Antibody substitutions against a bacterial large polyvalent protein associated domain

The target is a bacterial large polyvalent protein associated domain-containing protein, or possibly one domain of it.

Target (residues named without a prefix): MKDERGLYYHPFPQNTHVRMYVRETGEGTCFRLWNSDDPNLWEEHGWVSYDAIRQASAMYKGEGFNPNEAYDIEVARELLRKTS

Starting Fv (heavy chain H: and light chain L:, each numbered sequentially): VH: QVQLPESGPRLVKPSETLSLTCSVSGESISNENVYWTWIRQHPGKGLEWIGNINYKGKTYYSPSLKTRLTISIDTSKNQFYLRLNSATAADTAVYYCARLVRNLVGGVILHKDIDVWGQGTTVTVSS VL: DIVMTQSPLSLPVTPGEPASISCRSSQSYLYIIFGVPLDWYLQKPGQSPQLLIYLVPNRASGVPDRFSGSGSGTYFTLKISRVEAEDVGVYYCMQTFSVRPTFGQGTKVEIK

This is the structural model for those sequences.
């Protein structure tokens, strides 16, 4: 999927209001979250690298939540591959 | 030790502007990881978030108050401010300033918490 | 905005017995924040609120281990394993997920 913000996928297919944008940079594959019901998230979170997400995930202490369900590196790489 | 004393008039007449000051002591207000926050509590009721401001002046407001609300910051005085225009009796409450802190790792926000609260100031709107 | 709904709103307790407070959110934002982006605050009589639980299940500094937070998705629970007289006050959940945080209505815990 693509729009004026770039390439994206739906991390939760049942909720198309949420989009995960992806881009390739010198820091690797990067992600940025957008939600039409809370557009301020785009400015608050910014672009984050997959390495930063892995680092933050290693500090996760809760149960029942897996951040890799939303930050899907395989989907992101496939999207970026199709457009290069 | 960070403290957030609130100050301003305790009695406001209807239709006038409710104005409060939060003085930040024990740290610089120019902290990129802080949302400087106003919260109120009506008599016998729960907590209501009003809005916040970062050190660069970016504001976020409660939708129910947005049309009457201005939050501003003066980094040279280490203070931030609340102005609520066209006050009514429904604005009678205890007003708190608060420090909402973002905790980040590698640019990823892990959590946000209110770790410091002011003592609160009661503002009554009545003739 | 995310609506936070607490239950019960009033909780009379006997010292030494357990207590449980629930909080339900109108939305789940698990996809953004590592952990559960929910805090619990206690407002003791005549005091400002204070942080008890942050990023469920983490306890704030100095909070006794009889307090525990749990939950995921849209449903969250604060438990007190043995209520003490000093635990009276109003407990609030707050979502920390959005740039516009919202509180539950509060649960008043009091000795019966």
């Amino acid at each position: 999927m693509k729009d004026e913000r770039g390439l994206y996928y739906h991390p939760f297919p049942q909720n198309t209001h949420v989009r995960m944008y992806v881009r390739e940079t010198g820091e690797g594959t990067c992600f940025r979250l957008w939600n039409s019901d809370d557009p301020n998230l785009w400015e608050e979170h910014g672009w984050v690298s997959y390495d930063a997400i892995r680092q933050a995930s290693a500090m996760y202490k809760g149960e029942g939540f897996n951040p890799n369900e939303a930050y899907d590196i395989e989907v992101a790489r496939e999207l970026l591959r199709k457009t290069s | 030790q960070v403290q957030l004393p609130e100050s301003g008039p305790r009695l406001v007449k209807p239709s006038e502007t409710l104005s409060l000051t939060c003085s930040v002591s024990g740290e610089s207000i120019s902290n990129e990881n802080v949302y400087w926050t106003w919260i109120r509590q009506h008599p016998g009721k729960g907590l209501e978030w009003i809005g916040n401001i970062n050190y660069k002046g970016k504001t976020y407001y409660s939708p129910s108050l947005k049309t009457r609300l201005t939050i501003s910051i003066d980094t040279s005085k280490n203070q931030f401010y609340l102005r609520l225009n066209s006050a009514t009796a429904a604005d009678t409450a205890v007003y708190y300033c608060a420090r909402l802190v973002r905790n980040l790792v590698g640019g990823v926000i892990l959590h946000k918490d209110i770790d410091v609260w002011g003592q609160g100031t009661t503002v009554t709107v009545s003739s | 905005d995310i609506v936070m709904t607490q239950s019960p709103l009033s909780l009379p307790v006997t010292p030494g017995e357990p207590a449980s407070i629930s909080c339900r959110s109108s939305q789940s934002y698990l996809y953004i924040i590592f952990g559960v982006p929910l805090d619990w605050y206690l407002q003791k009589p005549g005091q400002s609120p204070q942080l008890l639980i942050y990023l469920v299940p983490n306890r704030a500094s100095g909070v006794p281990d009889r307090f525990s937070g749990s939950g995921s998705g849209t449903y969250f629970t604060l438990k007190i394993s043995r209520v003490e007289a000093e635990d009276v006050g109003v407990y609030y959940c707050m979502q920390t997920f959005s740039v516009r945080p919202t509180f539950g209505q509060g649960t008043k815990v009091e000795i019966k």

All structures and binding changes described here came from computational prediction, and none was measured in the laboratory.

Variant 1. L:Ile33Asp + L:Phe34Val changed neighboring residues in CDR-L1. L:Ile33 had only grazed Phe65, while L:Phe34 lay against Ile53, Ala56 and Ser57. The pair was predicted to be neutral, and the starting design remained the current lead. The aspartate brushed His45 and Phe65, and the smaller valine retained only Ala56. H:Val108 picked up Ile53, perhaps compensating for the missing ring.

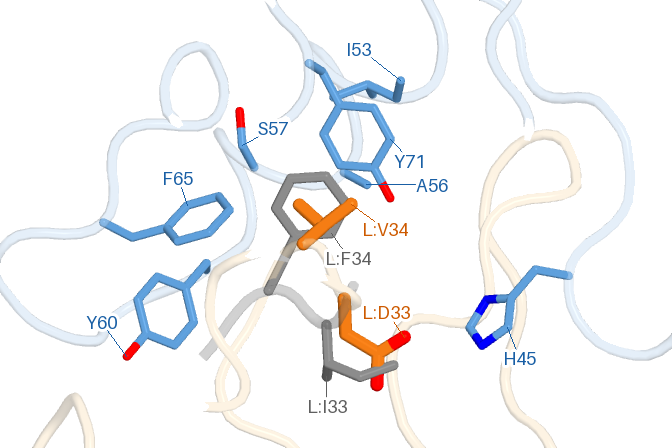
L:Ile33Asp + L:Phe34Val near Ile53, Ala56, Ser57 and Phe65, with old side chains gray, new ones orange and target residues blue. Only one of the repeated predictions is pictured each time, with dashes for its possible hydrogen bonds; the description keeps to bonds found in a majority of the models.

Variant 2. H:Tyr60Arg + H:Gly106Pro replaced a CDR-H2 tyrosine resting on Asn40 and a CDR-H3 glycine just within reach of Ala52. The variant ranked lower in silico and was dropped. No reliable binding arrangement emerged, so its contacts could not be read. Losing the aromatic ring or restricting the loop backbone with proline could each have been responsible.

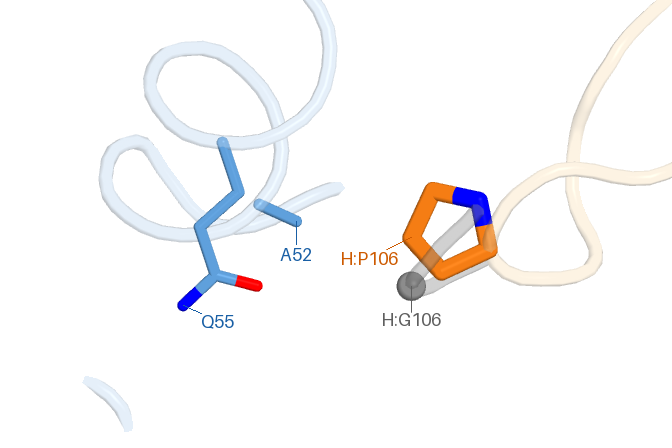
H:Gly106Pro beside Ala52 and Gln55.

Variant 3. L:Leu30Arg + L:Pro37Asp altered CDR-L1 positions that had made no consistent contact with the target. The combination was predicted to stabilize the complex greatly and became the current lead. L:Arg30 formed a salt bridge with Glu69, L:Asp37 stayed out of contact, and L:Pro57 settled against Lys61. The new charge pair was the most visible explanation, although replacing the proline might also have helped by reshaping the loop.

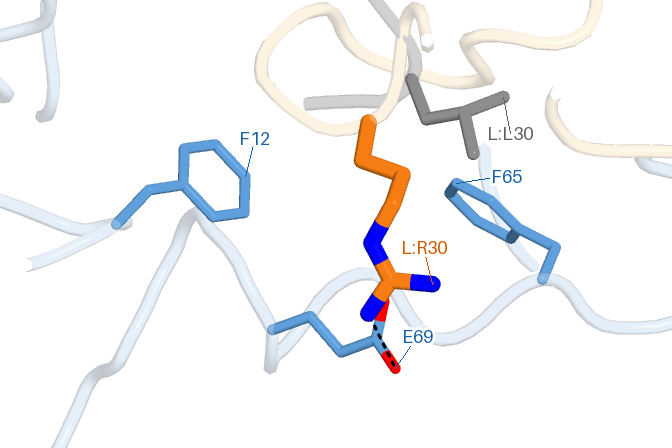
L:Leu30Arg with Phe12, Phe65 and Glu69.

Variant 4. H:Tyr35His + L:Phe34Trp exchanged aromatic residues in CDR-H1 and CDR-L1. In the current lead, H:Tyr35 lightly touched Glu44, and L:Phe34 sat against Ala56, Ser57, Tyr60 and Phe65. The result was computed to be unfavorable and was set aside. The histidine remained marginal, while the tryptophan added Ile53 and Pro67 but lost Tyr60. H:Arg102 also gained a salt bridge to Glu44. The larger ring may have fitted less well, but these contacts did not clearly explain the decline.

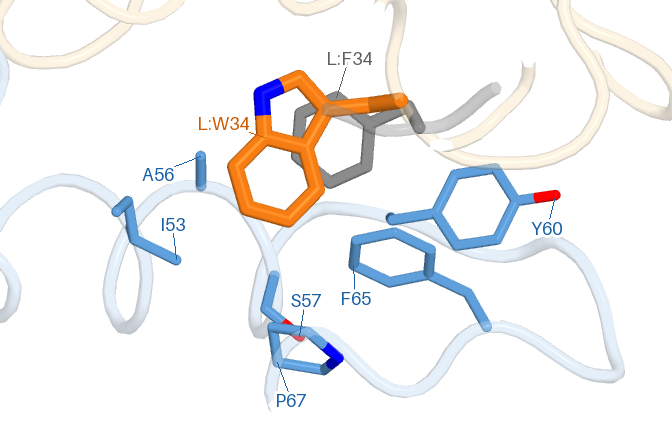
L:Phe34Trp among Ile53, Ala56, Ser57, Tyr60, Phe65 and Pro67.

Variant 5. H:Gly107Tyr + L:Arg100Asn involved both CDR3 loops. The glycine had skimmed His45 and Val48, and the arginine had skimmed Asp38 and Asn40. This variant underperformed in silico and was not kept. The tyrosine made only glancing contact with Trp47 and Val48, and the asparagine had no stable partner. Either the lost backbone freedom or the removal of a positive charge near Asp38 might have been costly.

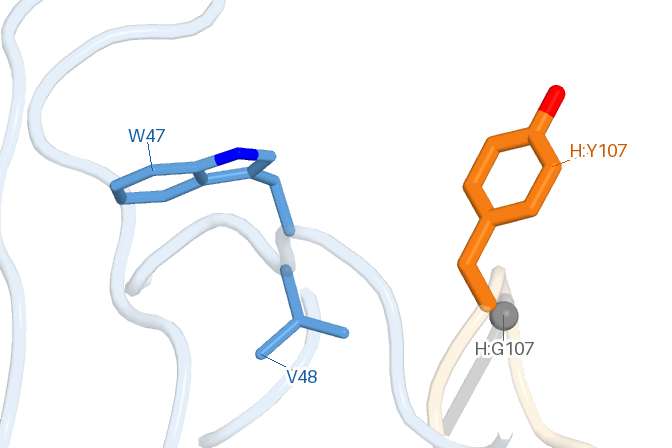
H:Gly107Tyr near Trp47 and Val48.

Variant 6. L:Arg30Phe + L:Val36Pro removed the CDR-L1 arginine paired with Glu69 and a valine at the edge of Tyr60. The substitutions were predicted to be deleterious, leaving the current lead in place. The phenylalanine nestled against Phe12 and Phe65, while the proline stayed in faint contact with Tyr60. Aromatic packing may have been a poor exchange for the salt bridge, though the proline could also have strained the loop.

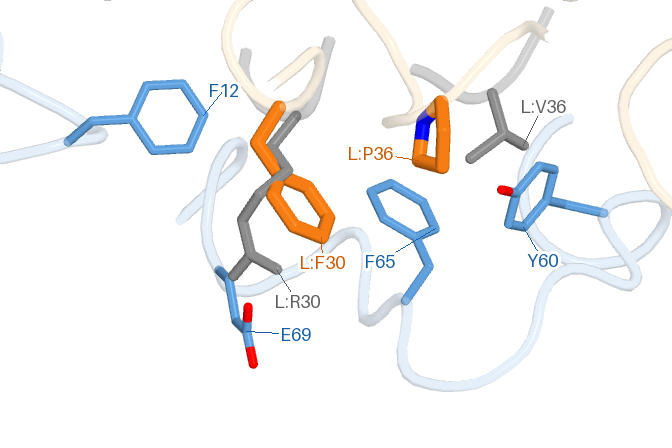
L:Arg30Phe + L:Val36Pro with Phe12, Tyr60, Phe65 and Glu69.

Variant 7. H:Tyr60Arg + L:Ile32Leu replaced the CDR-H2 ring lying on Asn40 and a CDR-L1 isoleucine touching Leu33. The pair was predicted to destabilize the complex and was discarded. The arginine only brushed Asn40 and Glu44. The leucine reached Phe12 as well as Leu33, but L:Tyr31 lost Val18 and L:Phe34 lost Phe65. Both variants containing H:Tyr60Arg had fared worse, suggesting a preference for tyrosine, although neither tested that substitution alone.

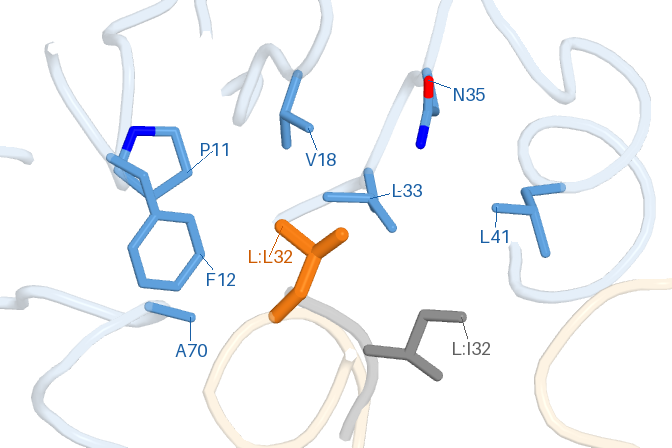
L:Ile32Leu among target residues including Phe12, Val18 and Leu33.

Variant 8. H:Arg102Tyr changed a CDR-H3 residue that had only slight contact with Glu44. It was computed to be unfavorable and was not carried forward. The tyrosine made a hydrogen bond to Glu44, but L:Phe34 lost its packing with Ala56, Tyr60 and Phe65. The new bond apparently could not offset that disruption, or the loss of a positive charge near the glutamate.

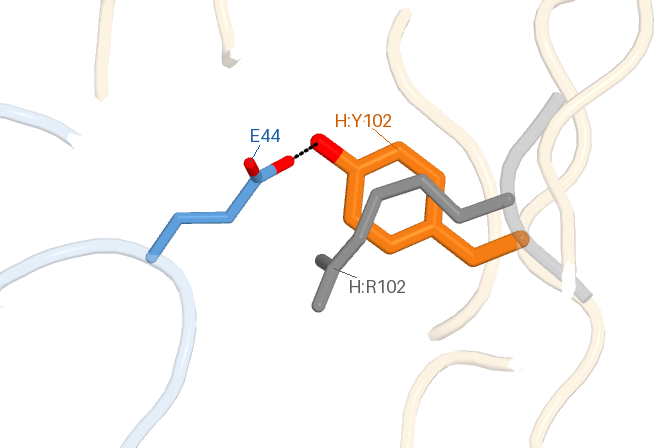
H:Arg102Tyr beside Glu44.

Variant 9. H:Gly106Arg added a long, charged side chain to CDR-H3, where glycine had grazed Ala52 and Gln55. The variant outperformed the current lead in silico and replaced it. The arginine formed a salt bridge with Asp51, lay against Ala52 and hydrogen bonded to Gln55. It probably suited this helix because its aliphatic stem could cover the small alanine while its tip reached polar partners.

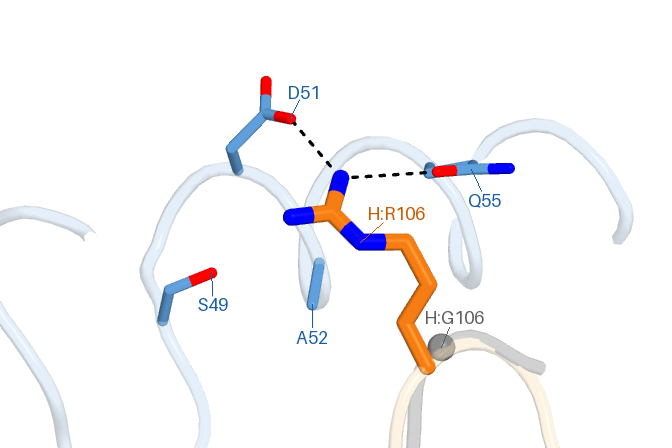
H:Gly106Arg with Ser49, Asp51, Ala52 and Gln55.

Variant 10. L:Ile33Arg placed a charge in CDR-L1 where isoleucine now nestled among Ile53, Phe65 and Tyr71. It was predicted to be strongly deleterious and was rejected. The antibody adopted a different pose, with the arginine merely brushing Phe12. The hydrophobic patch probably could not accommodate a long, charged group. Aspartate had been tolerated here in variant 1, but it was shorter, came with another substitution, and replaced an isoleucine that was then hardly engaged.

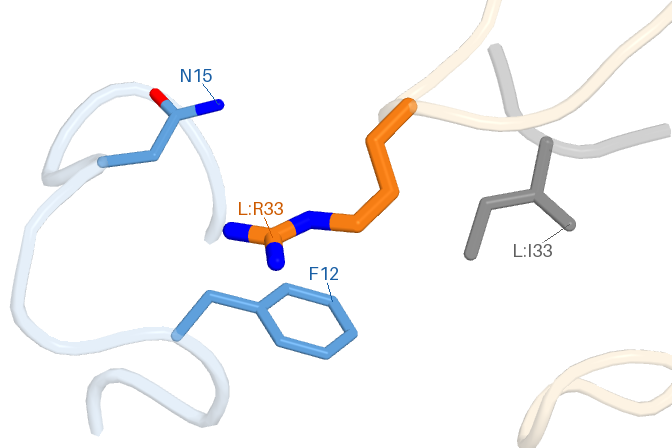
L:Ile33Arg near Phe12 and Asn15, with the old binder superimposed on the new pose.

Variant 11. L:Pro101Tyr replaced a CDR-L3 proline that had no lasting target contact. Its computed rank was essentially unchanged, so the current lead was retained. The tyrosine just reached Glu44, while L:Ile33 lost Ile53 and L:Val36 lost Tyr60. The position seemed to have room for a ring but little to gain from one.

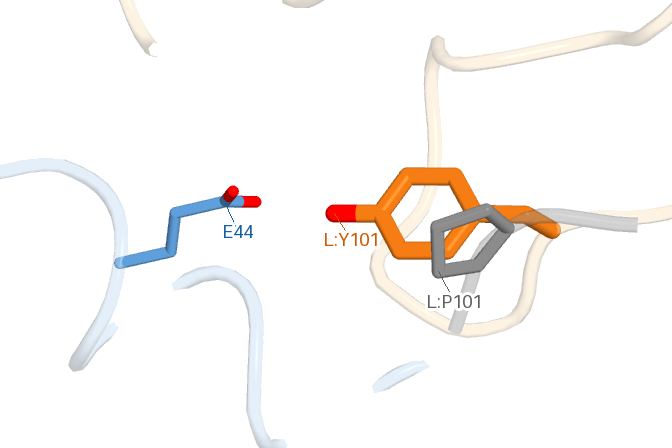
L:Pro101Tyr near Glu44.

Variant 12. H:Arg106Met put an uncharged chain in place of the CDR-H3 arginine that engaged Asp51, Ala52 and Gln55. This was predicted to destabilize the complex severely, and arginine was kept. Methionine preserved only contact with Gln55, without the hydrogen bond, and a new hydrogen bond from H:Tyr35 to Glu44 did not make up the difference. Length alone appeared insufficient, pointing to the charged tip as the source of arginine's advantage.

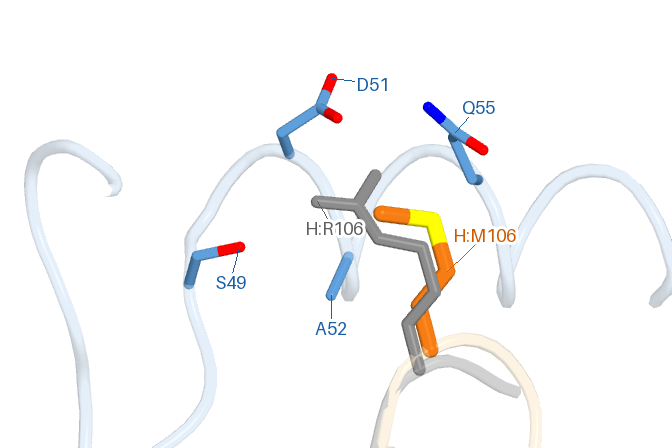
H:Arg106Met with Ser49, Asp51, Ala52 and Gln55.

Variant 13. H:Lys112Ser + L:Leu55Ile changed a CDR-H3 lysine salt-bridged to Glu44 and a CDR-L2 leucine resting on Tyr60. The variant ranked far lower in silico and was abandoned. Its placement on the target was too uncertain to assign contacts. A short, neutral serine could not reproduce the salt bridge, making it the likelier cause, but the altered branching at L:55 could not be excluded.

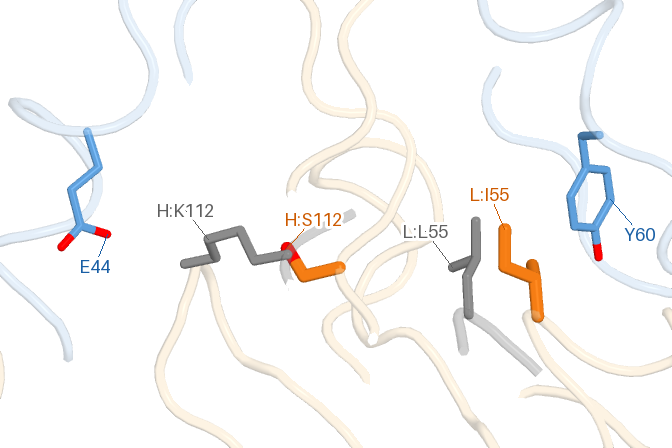
H:Lys112Ser + L:Leu55Ile with Glu44 and Tyr60.

Variant 14. H:Val105Tyr + L:Pro101Tyr enlarged a CDR-H3 valine lying against Gln55, Ala56 and Met59 and revisited the unengaged CDR-L3 proline. The pair was predicted to be beneficial and became the current lead. H:Tyr105 kept the valine's partners and added a hydrogen bond to Gln55, while L:Tyr101 only grazed Glu44. Elsewhere, H:Lys58 gained a salt bridge to Glu43 and H:Lys112 packed against Glu44, though H:Arg106 lost its hydrogen bond to Gln55 and L:Val36 lost Tyr60. Because L:Pro101Tyr alone had been neutral, the gain probably came from H:Tyr105, which offered the helix both a broad ring and a hydroxyl.

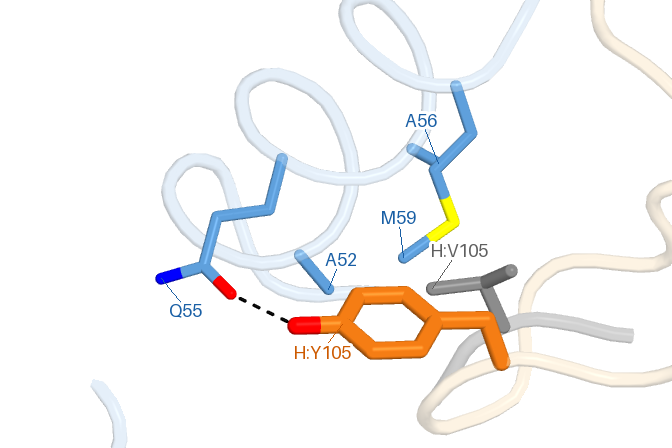
H:Val105Tyr beside Ala52, Gln55, Ala56 and Met59.

Variant 15. H:Ser28Phe + L:Pro57Ser altered a CDR-H1 serine with no regular target partner and a CDR-L2 proline in slight contact with Lys61. The computed effect was negligible, and neither substitution was adopted. Neither new residue engaged the target consistently, although H:Tyr35 gained a hydrogen bond to Glu44. Both positions seemed too peripheral to matter much.

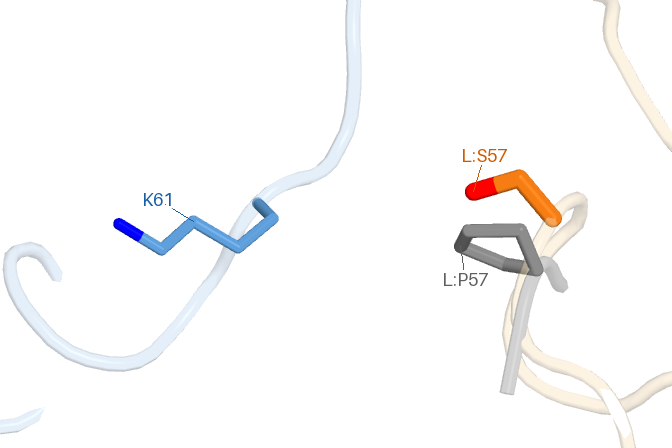
L:Pro57Ser near Lys61.

Variant 16. L:Val56Leu lengthened a CDR-L2 side chain that had made no steady contact. It performed about as well as the current lead in silico and was not retained. Leucine reached only the fringe of Tyr60, presumably burying too little additional surface to help.

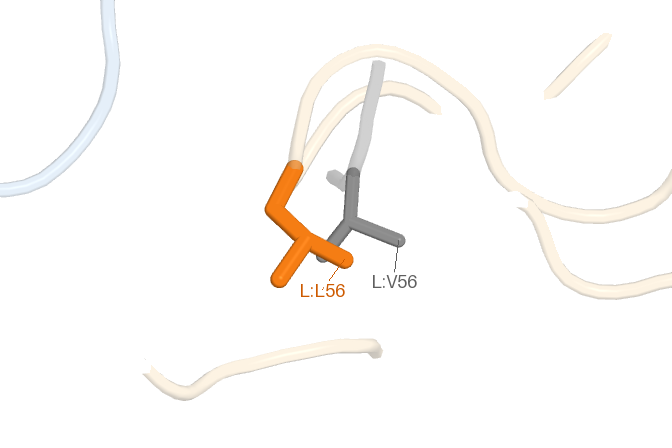
L:Val56Leu, with no target residue close enough to be drawn.

Variant 17. H:Ser28Phe + H:Val101Ile enlarged residues in CDR-H1 and CDR-H3, neither of which had a stable target partner. The combination was predicted to be neutral, and the current lead stood. Both replacements likewise stayed out of regular contact, so their extra hydrophobic bulk probably had nothing on the target to cover.

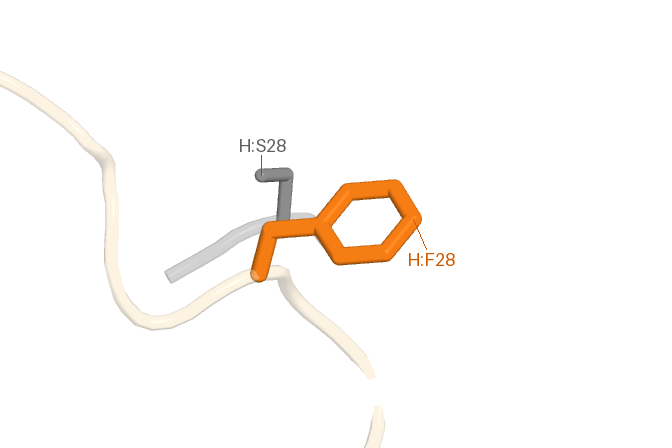
H:Ser28Phe, with no target residue near enough to appear.

The best design overall was variant 14, carrying H:Val105Tyr + H:Gly106Arg + L:Leu30Arg + L:Pro37Asp + L:Pro101Tyr. It ranked far higher than the starting antibody in silico, and its interface was predicted with confidence.

Final Fv: VH: QVQLPESGPRLVKPSETLSLTCSVSGESISNENVYWTWIRQHPGKGLEWIGNINYKGKTYYSPSLKTRLTISIDTSKNQFYLRLNSATAADTAVYYCARLVRNLYRGVILHKDIDVWGQGTTVTVSS VL: DIVMTQSPLSLPVTPGEPASISCRSSQSYRYIIFGVDLDWYLQKPGQSPQLLIYLVPNRASGVPDRFSGSGSGTYFTLKISRVEAEDVGVYYCMQTFSVRYTFGQGTKVEIK

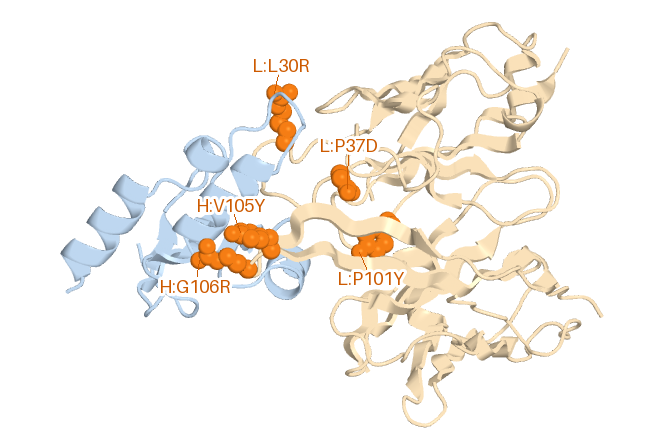
The final complex, with the target pale blue, the binder pale orange and side chains that differ from the start shown as orange spheres.

The predictions favored a binder that combined hydrophobic packing with positive charges placed at the target's acidic residues. CDR-H3 carried much of the interface, with arginine at H:106 for Asp51, lysine at H:112 for Glu44, and tyrosine at H:105 for Gln55, Ala56 and Met59. The aliphatic H:Val108, H:Ile109 and H:Leu110 together covered Glu44, His45, Val48, Ala52 and Ala56. Alongside them, H:Lys58 paired with Glu43, and H:Tyr60 and L:Val99 rested on Asn40.

In CDR-L1, the predictions favored arginine at L:30, introduced together with L:Asp37. It first paired with Glu69 but in the final model hydrogen bonded to the Gly64 backbone, so its polar reach may have mattered more than one particular partner. The adjoining residues supplied aromatic and aliphatic surfaces: L:Tyr31 for Phe12, L:Ile32 for Leu33, L:Ile33 for Tyr71, and L:Phe34 for Ala56, Ser57 and Tyr60. From CDR-L2, L:Leu55 also covered Tyr60, and L:Asn58 hydrogen bonded to Lys61.

The clearest changes to avoid, according to the predictions, were arginine at L:33, methionine in place of H:Arg106, and tyrosine at H:102. Replacing H:Lys112, H:Tyr60 or L:Arg30 also looked risky, though each was tested only in combination. Extra bulk at positions away from the target brought no computed benefit, and new contacts often failed to help when established ones were lost.